# Mutating a nanobody against a DUF3006 domain

A surface that mixes charged and greasy side chains poses a chemical problem: a binder has to cover the nonpolar groups without stranding the charges away from water. The target here, a DUF3006 domain-containing protein from Lachnospiraceae, presents such a mixture across helix, strands and loops. Every structure and binding outcome below comes from prediction, and none from an assay.

Target sequence: MNIAEGTMAVIDRIEDGIVTVELEDETIVHWKKEEMPEGIKEGYVLCYQKGQWVIDMAAYEKRKREIEEMLFDFFD

Starting nanobody: QVQLVESGGGLVQAGGSLRLSCAASGSISNIISMGWYRQAPGKERELVAAILSNGRIKYADSVKGRFTISRDNAKNTVYLQMNSLKPEDTAVYYCNFGQLDLRRLNPTLERYWGKGTPVTVSS

Co-folded model of the target and the binder:
């Protein structure tokens, strides 16, 4: 599968040396943990840059904040 | 995997006080809400108090001014201080944590429930 520069993904699961991610188009793909950056955790956001996945902590924090704010707005 | 353990329930006379505690076992992140619900015999489970990760607090009208919710985020623990207890407060009290699950583009809210701790308020 060809991954375009700047493609974003979310880590679904890290298990038995395999990292499962969901791409922007909701495609689920599996990668070997060795091909992933160090320090990955489930729920982190990845960005594809220069042939490699890179952790994007700013995107993760922004996404988390936006979702939390939506849920707080609907809290009874 | 995550287990909530309640403590502090029991038998108390009307006008008395109890302090409930609820701690999460294991490592848990992205907790967005912690709270207490209660269920008396023959009634539906109802919200008593909740505290959100942004600090917002909600109380049931029947407990306002008598109950105080608080938390210790370092210990993933929520507390309920119950003062001026009435026989109507008799119920099983359950703690509940809401966890934001960010593992998919469509995130979900996962809810965890304790086993419940009985509180009996005698007249």
């Amino acid at each position: 599968m060809n991954i375009a520069e700047g493609t974003m993904a979310v880590i679904d699961r890290i298990e038995d040396g395999i990292v499962t991610v969901e791409l922007e188009d909701e495609t689920i793909v599996h990668w070997k943990k060795e091909e992933m950056p160090e320090g990955i955790k489930e729920g982190y956001v990845l960005c594809y840059q220069k042939g490699q996945w890179v952790i994007d902590m700013a995107a993760y924090e922004k996404r988390k904040r936006e979702i939390e704010e939506m849920l707080f707005d609907f809290f009874d | 995997q995550v287990q909530l353990v309640e403590s502090g329930g029991g038998l108390v006379q009307a006008g008395g006080s109890l302090r409930l505690s609820c701690a999460a076992s294991g490592s848990i992140s992205n907790i967005i809400s912690m709270g207490w619900y209660r269920q008396a015999p023959g009634k539906e489970r109802e919200l008593v108090a909740a505290i959100l990760s942004n600090g917002r607090i909600k109380y049931a009208d029947s407990v306002k001014g008598r109950f105080t919710i608080s938390r210790d985020n370092a210990k993933n623990t929520v507390y309920l201080q119950m003062n001026s207890l009435k026989p109507e407060d008799t119920a099983v009290y359950y703690c509940n944590f809401g966890q934001l699950d960010l593992r998919r583009l469509n995130p979900t809210l996962e809810r965890y429930w304790g086993k419940g701790t009985p509180v009996t308020v005698s007249s």

Numbering runs sequentially along each chain, without an antibody scheme. Residues belong to the binder unless marked as the target's. Each step mutates the template, the best design so far, and is compared with it.

## Step 1: Asn30→Ser/Leu52→Ile/Pro107→Leu

The triple mutation is predicted to impair binding severely. In the template, Asn30 in CDR1 hydrogen-bonds to target Lys64, Leu52 in CDR2 rests on target Phe72 and Phe75, and Pro107 in CDR3 touches target Ile67. The variant cannot be placed reliably, and no single mutation can be blamed.

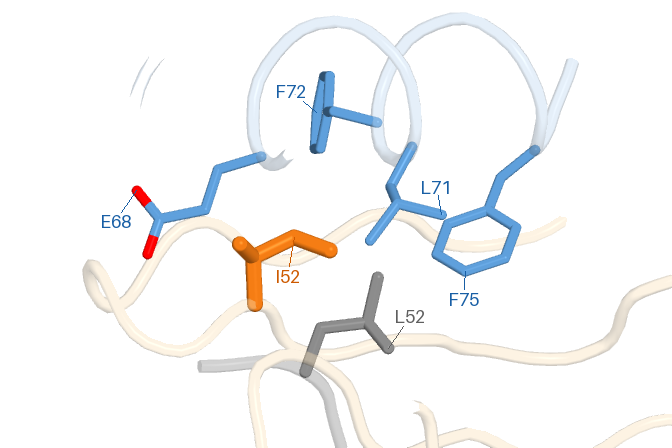
Leu52→Ile near target Leu71, Phe72 and Phe75, with the old side chain gray, the new one orange and target residues blue. The close-ups each come from a single predicted structure, whose polar contacts are dashed; the discussion ignores those that don't recur across predictions.

## Step 2: Leu105→Glu

Predicted affinity is lower. Leu105 in CDR3 lies against target Val10, Glu22 and Glu24, and its backbone hydrogen-bonds to target Glu22. Glutamate only grazes this patch and loses the bond, probably because its negative charge is unwelcome among the target's carboxylates.

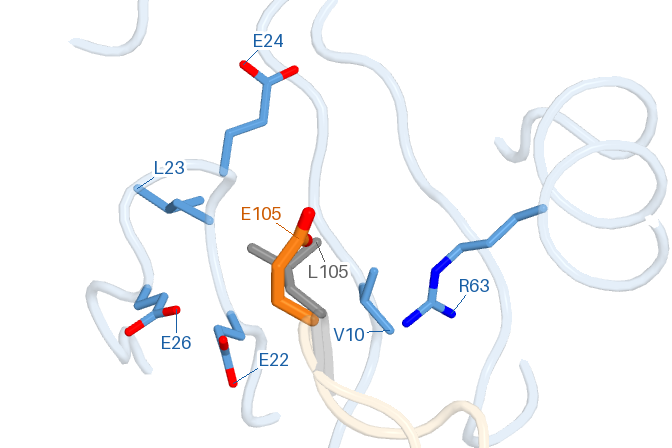
Leu105→Glu beside target Val10, Glu22 and Glu24.

## Step 3: Asn30→Lys

This variant is expected to be a much weaker binder. The neutral amide that bonds to target Lys64 becomes a long, positive side chain. Repulsion between the lysines is plausible, but without a trustworthy pose it remains a guess.

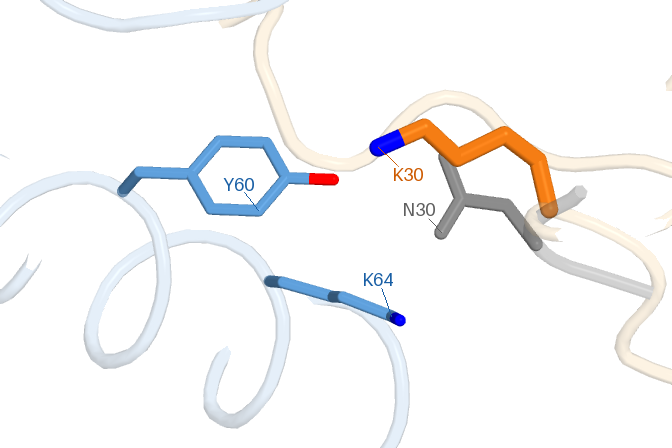
Asn30→Lys near target Tyr60 and Lys64, with the variant laid onto the template's pose.

## Step 4: Asn54→Trp/Arg104→Tyr/Leu105→Met

The combination underperforms in silico. Trp54 in CDR2 leaves target Phe72 for target Arg65 and Glu68. Tyr104 in CDR3 gives up the arginine's contacts with target Asp12 and Glu22. Met105 spreads over more of the target, but its backbone bond moves from target Glu22 to Arg63. Removing a positive charge from an acidic patch may contribute, though the effects are entangled.

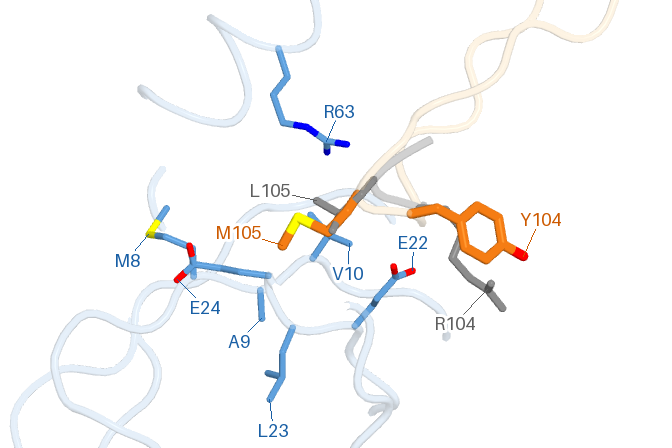
Leu105→Met and Arg104→Tyr near target Val10, Glu22, Glu24 and Arg63.

## Step 5: Ile32→Val/Leu52→Tyr/Leu105→Val

Predicted affinity is essentially unchanged, and the template stays. Val32 in CDR1 keeps target Glu68 but lets go of target Leu71 and Phe72, while Tyr52 holds target Phe72 without Phe75. The backbone of Val105 bonds to both target Glu22 and Arg63. Gains and losses may be cancelling.

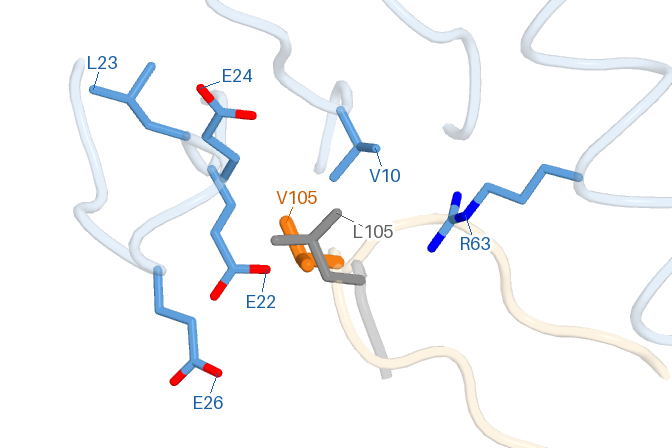
Leu105→Val among target Val10, Glu22, Glu24 and Arg63.

## Step 6: Leu105→Val

On its own, this mutation is predicted to improve binding, and Val105 enters the template. Valine gives up packing against target Val10 and Glu24, but retains target Glu22 and adds a backbone bond to target Arg63. A short, β-branched residue favors an extended backbone, which may position the loop for these bonds. Elsewhere, Ser53 bonds to target Glu68 and Arg56 forms a salt bridge with target Glu69, while Asn30 releases target Lys64.

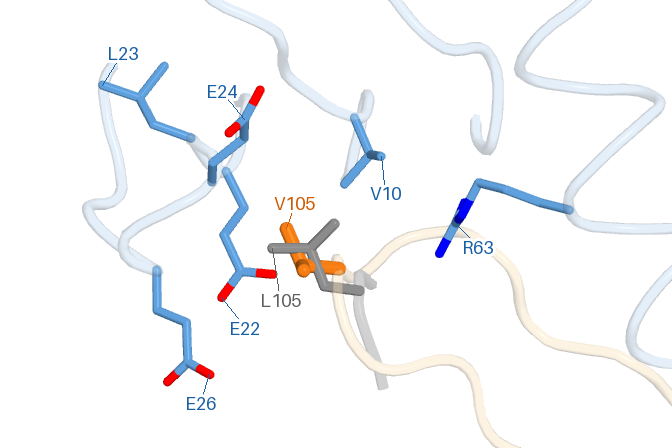
Leu105→Val with target Glu22, Glu24 and Arg63.

## Step 7: Asn54→Lys

A weaker binder is expected. Asn54 now touches and hydrogen-bonds to target Glu68. Lysine might seem a natural partner for that acid, but it ends up close to target Arg65, so like-charge repulsion probably adds to the cost of the lost bond.

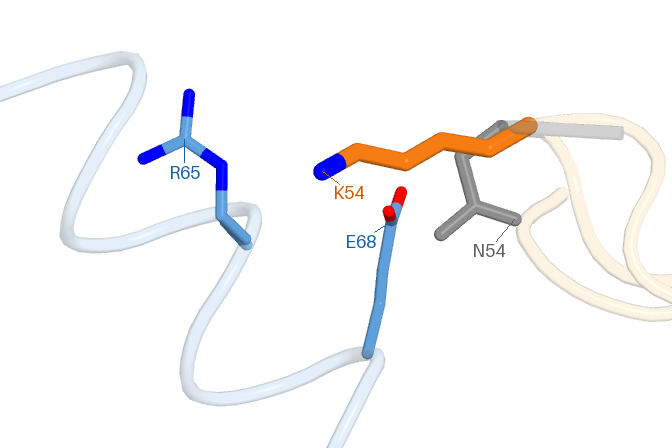
Asn54→Lys near target Arg65 and Glu68.

## Step 8: Ile32→Asp/Ser33→Arg/Leu102→Phe

Predicted affinity falls sharply. Asp32 abandons the isoleucine's contacts with target Ile67 and Glu68 and merely brushes target Leu71. Arg33 in CDR1 settles against target Phe75, and Phe102 in CDR3 trades target Tyr60 for Lys64 and Ile67. Placing charges on the helix's nonpolar face is a likely cost, but no mutation is isolated.

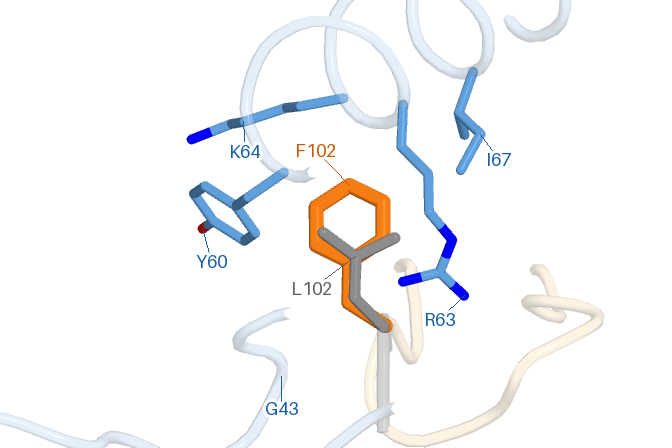
Leu102→Phe near target Tyr60, Arg63, Lys64 and Ile67.

## Step 9: Ala50→Tyr

The variant outperforms the template in silico and replaces it. Both side chains at this CDR2 position contact target Phe75, with tyrosine offering a broader surface. The neighbors also rearrange: Asn54 and Arg56 engage target Phe72 and Asn30 regains target Lys64, while Ser53 loses target Glu68 and framework Leu47 loses target Phe75. The benefit could come from the ring or from this resettling.

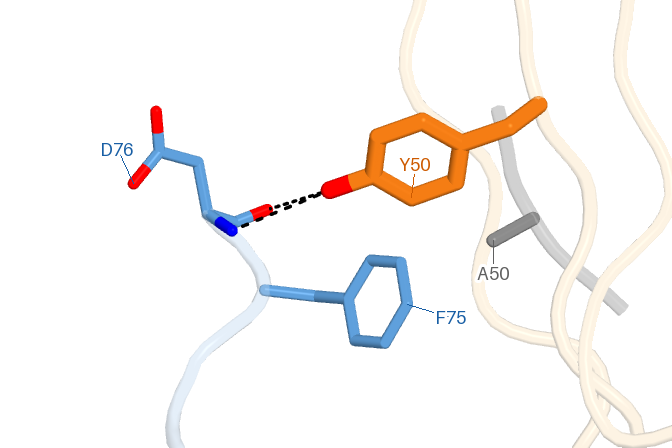
Ala50→Tyr beside target Phe75 and Asp76.

## Step 10: Thr108→Ser

Predicted binding holds level, so the template keeps threonine. Neither side chain at this CDR3 position has a lasting contact with the target, which probably explains why a methyl group matters so little. A new bond from Arg56 to the backbone of target Phe75 brings no evident benefit.

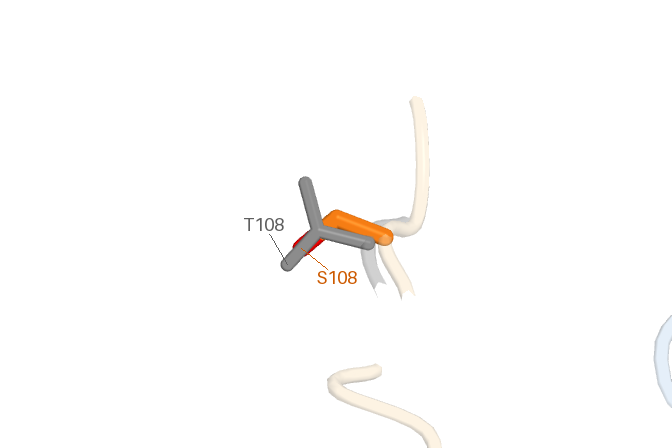
Thr108→Ser, with no target residue close enough to draw.

## Step 11: Leu102→Thr

This mutation is predicted to impair binding. Leu102 nestles against target Tyr60, Arg63 and Lys64, whose ring and long carbon chains offer nonpolar surface. Threonine preserves the backbone bond to target Arg63 but loses the packing, apparently being too short and polar to fill the space.

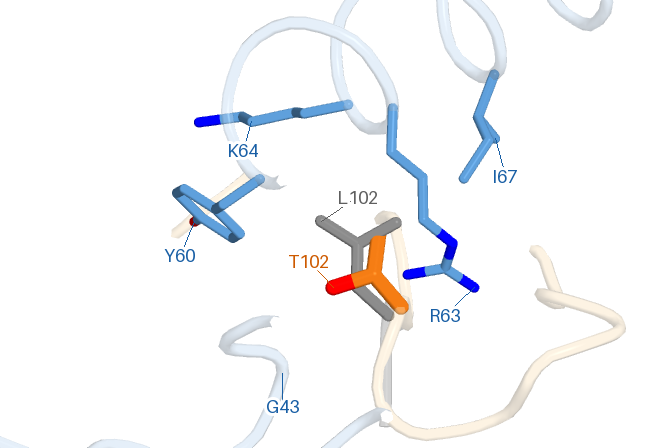
Leu102→Thr near target Tyr60, Arg63 and Lys64.

## Step 12: Arg111→Glu

The charge reversal leaves predicted affinity about where it was and is not adopted. Arg111 in CDR3 only skims target Phe75, and glutamate makes no persistent contact. Charge seems to matter little this far toward the edge.

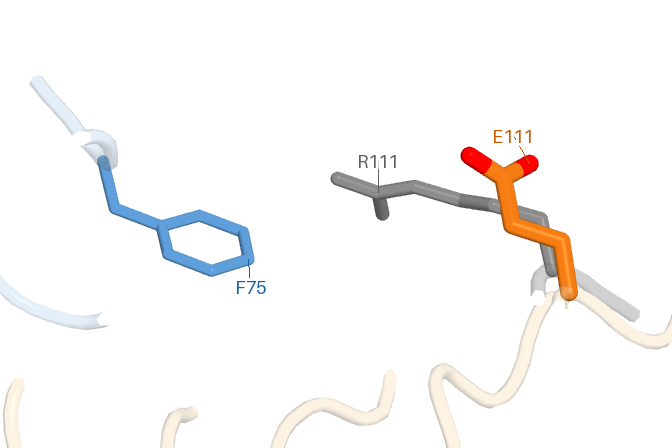
Arg111→Glu near target Phe75.

## Step 13: Ile32→Val

In silico, the variant performs on a par with the template, which keeps isoleucine. Contact moves from target Leu71 to target Glu68, along the same helix. Either branched, nonpolar side chain appears adequate here.

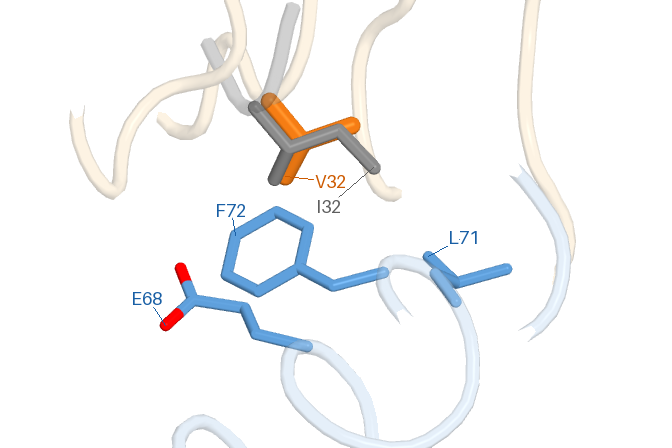
Ile32→Val facing target Glu68, Leu71 and Phe72.

## Step 14: Tyr50→Phe/Asn54→Glu/Arg103→Tyr

A far weaker binder is expected. The pose shifts, and Phe50 touches target Phe72 as well as Phe75. Glu54 sits near the like charge of target Glu68. Tyr103 in CDR3 contacts target Glu42 and Gly43, but loses the arginine's salt bridge to target Glu42 and its contact with target Asp12. Both electrostatic changes look unfavorable, though this step cannot separate them.

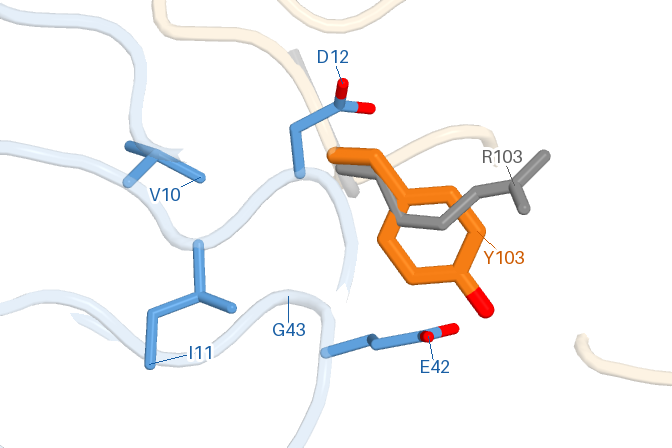
Arg103→Tyr near target Asp12, Glu42 and Gly43.

## Step 15: Leu52→Arg

The mutant underperforms in silico. Arginine keeps target Phe72 and gains a salt bridge with target Asp76, but it loses target Phe75, as do Ser33 and Tyr50. An ion pair at the chain's end seems a poor exchange for covering that aromatic ring.

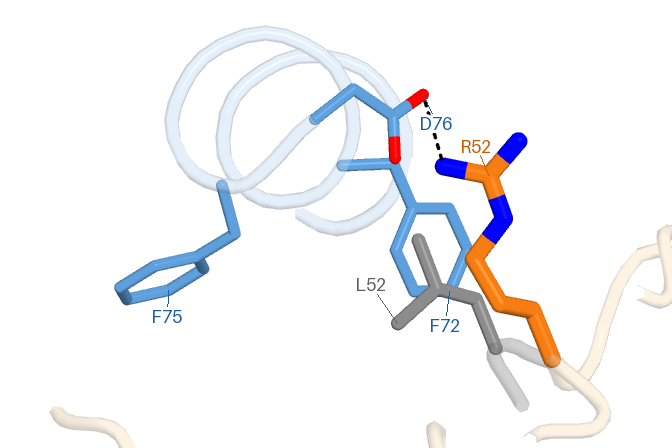
Leu52→Arg with target Phe72, Phe75 and Asp76.

## Step 16: Arg104→Leu

The predicted loss of affinity is large. Leucine retains the backbone bond to target Arg63 but not the arginine's contacts with target Asp12 and Glu22. The Arg103 salt bridge to target Glu42 and the Val105 bond to target Glu22 also disappear. Arg104 therefore seems both to complement the acids and to hold its neighbors in place, consistent with the tyrosine in step 4.

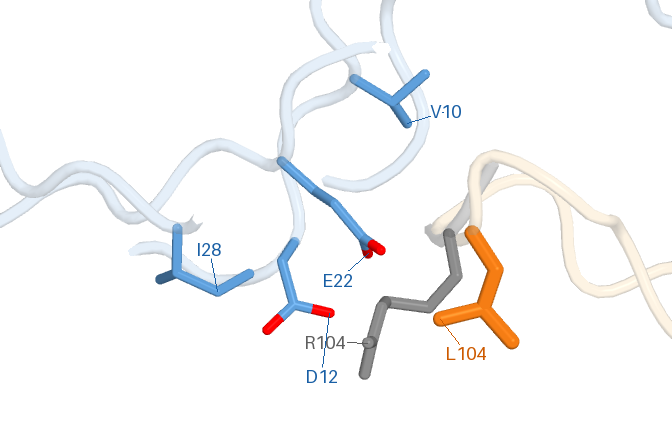
Arg104→Leu near target Val10, Asp12 and Glu22.

## Step 17: Arg103→Tyr

Alone, this mutation is predicted to impair binding greatly. Arg103 lies against target Asp12 and pairs with target Glu42, and with tyrosine no reliable pose emerges. The lost positive charge is the likely cause, and this mutation could by itself account for the drop in step 14.

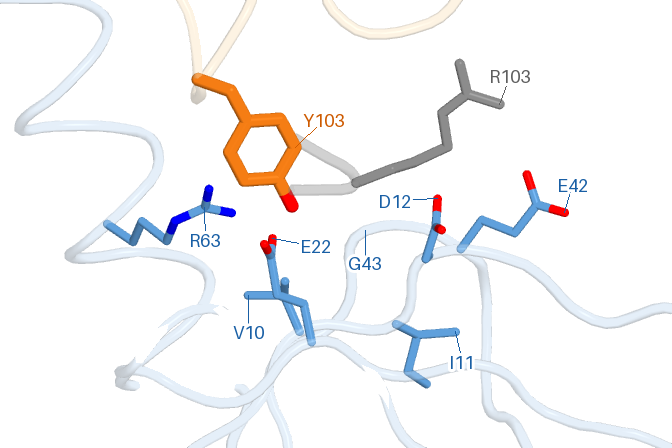
Arg103→Tyr near target Asp12 and Glu42, with the variant laid onto the template's pose.

## Step 18: Leu52→Trp

Predicted affinity goes down. Tryptophan keeps target Phe72 and Phe75, reaches target Leu71 and Glu68, and bonds to the latter's backbone. However, Asn54 and Arg56 lose their hold on target Phe72. The bulky ring may displace its neighbors, so that a wider footprint for one residue gives a poorer fit overall.

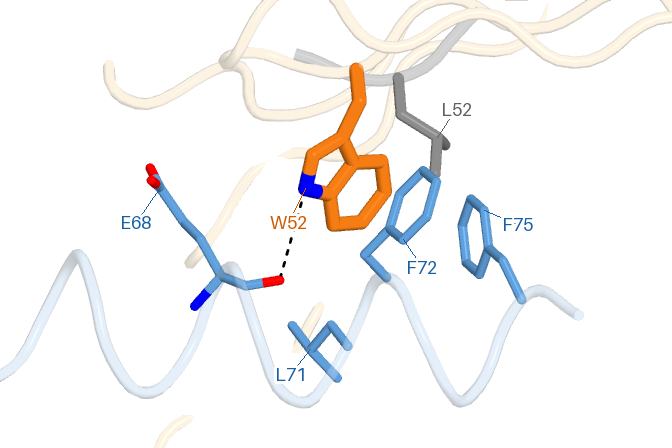
Leu52→Trp against target Glu68, Leu71, Phe72 and Phe75.

## Step 19: Tyr50→Ala/Gly98→Leu/Thr108→Ser

This combination is expected to be a stronger binder and becomes the template. In CDR3, Leu98 rests on target Leu71, where glycine had no stable contact. Ala50 still touches target Phe75, Leu47 returns to that ring, and Ser108 stays clear of the target. Ile32 gains target Ile67 and Ser53 regains target Glu68, while Asn30 releases target Lys64.

Earlier, tyrosine outperformed alanine at position 50 in silico and Ser108 was neutral, so Leu98 is the likeliest source of the gain. It is never tested alone, however, and the mutations may depend on one another.

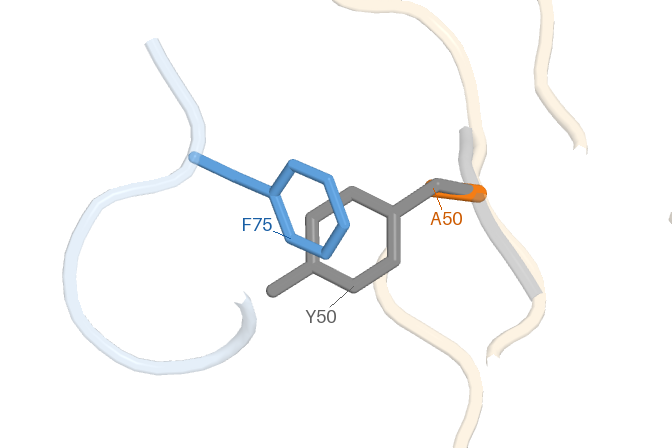
Tyr50→Ala beside target Phe75, with the old binder laid onto the new pose.

## The resulting design

The step 19 variant is the best overall, with a confidently modelled interface and much higher predicted affinity than the starting nanobody. It carries Gly98→Leu/Leu105→Val/Thr108→Ser, with position 50 back at its original alanine.

Final nanobody: QVQLVESGGGLVQAGGSLRLSCAASGSISNIISMGWYRQAPGKERELVAAILSNGRIKYADSVKGRFTISRDNAKNTVYLQMNSLKPEDTAVYYCNFLQLDLRRVNPSLERYWGKGTPVTVSS

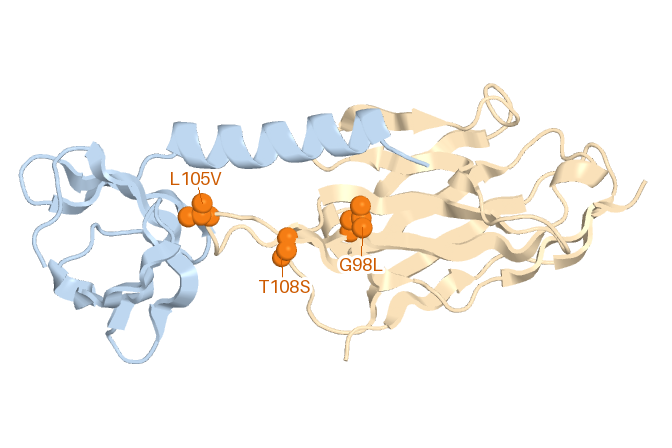
The final complex, with the target pale blue, the binder pale orange and side chains that differ from the start as orange spheres.

## What this target wants from a binder

At the acidic patch formed by target Asp12, Glu22 and Glu42, the predictions strongly favor arginine at both 103 and 104. Beside them they favor compact Val105, whose backbone bonds to target Glu22 and Arg63, and Leu102 against target Tyr60 and Arg63.

Along target Ile67, Leu71, Phe72 and Phe75, they favor moderately sized nonpolar side chains: isoleucine or valine at 32, leucine at 52 and probably leucine at 98. Leu47 and Leu100 extend this cover in the model. Position 50 accommodates alanine or tyrosine, and the better choice may depend on its surroundings. Neutral, polar Ser53 and Asn54 suit target Glu68, while positions 108 and 111 appear tolerant.

The predictions argue against removing either anchoring arginine, shrinking Leu102 to threonine, and putting charge or extra bulk at 52. They also disfavor placing like charges together: lysine at 30 near target Lys64, lysine at 54 near target Arg65, or glutamate at 105 among the target's acids.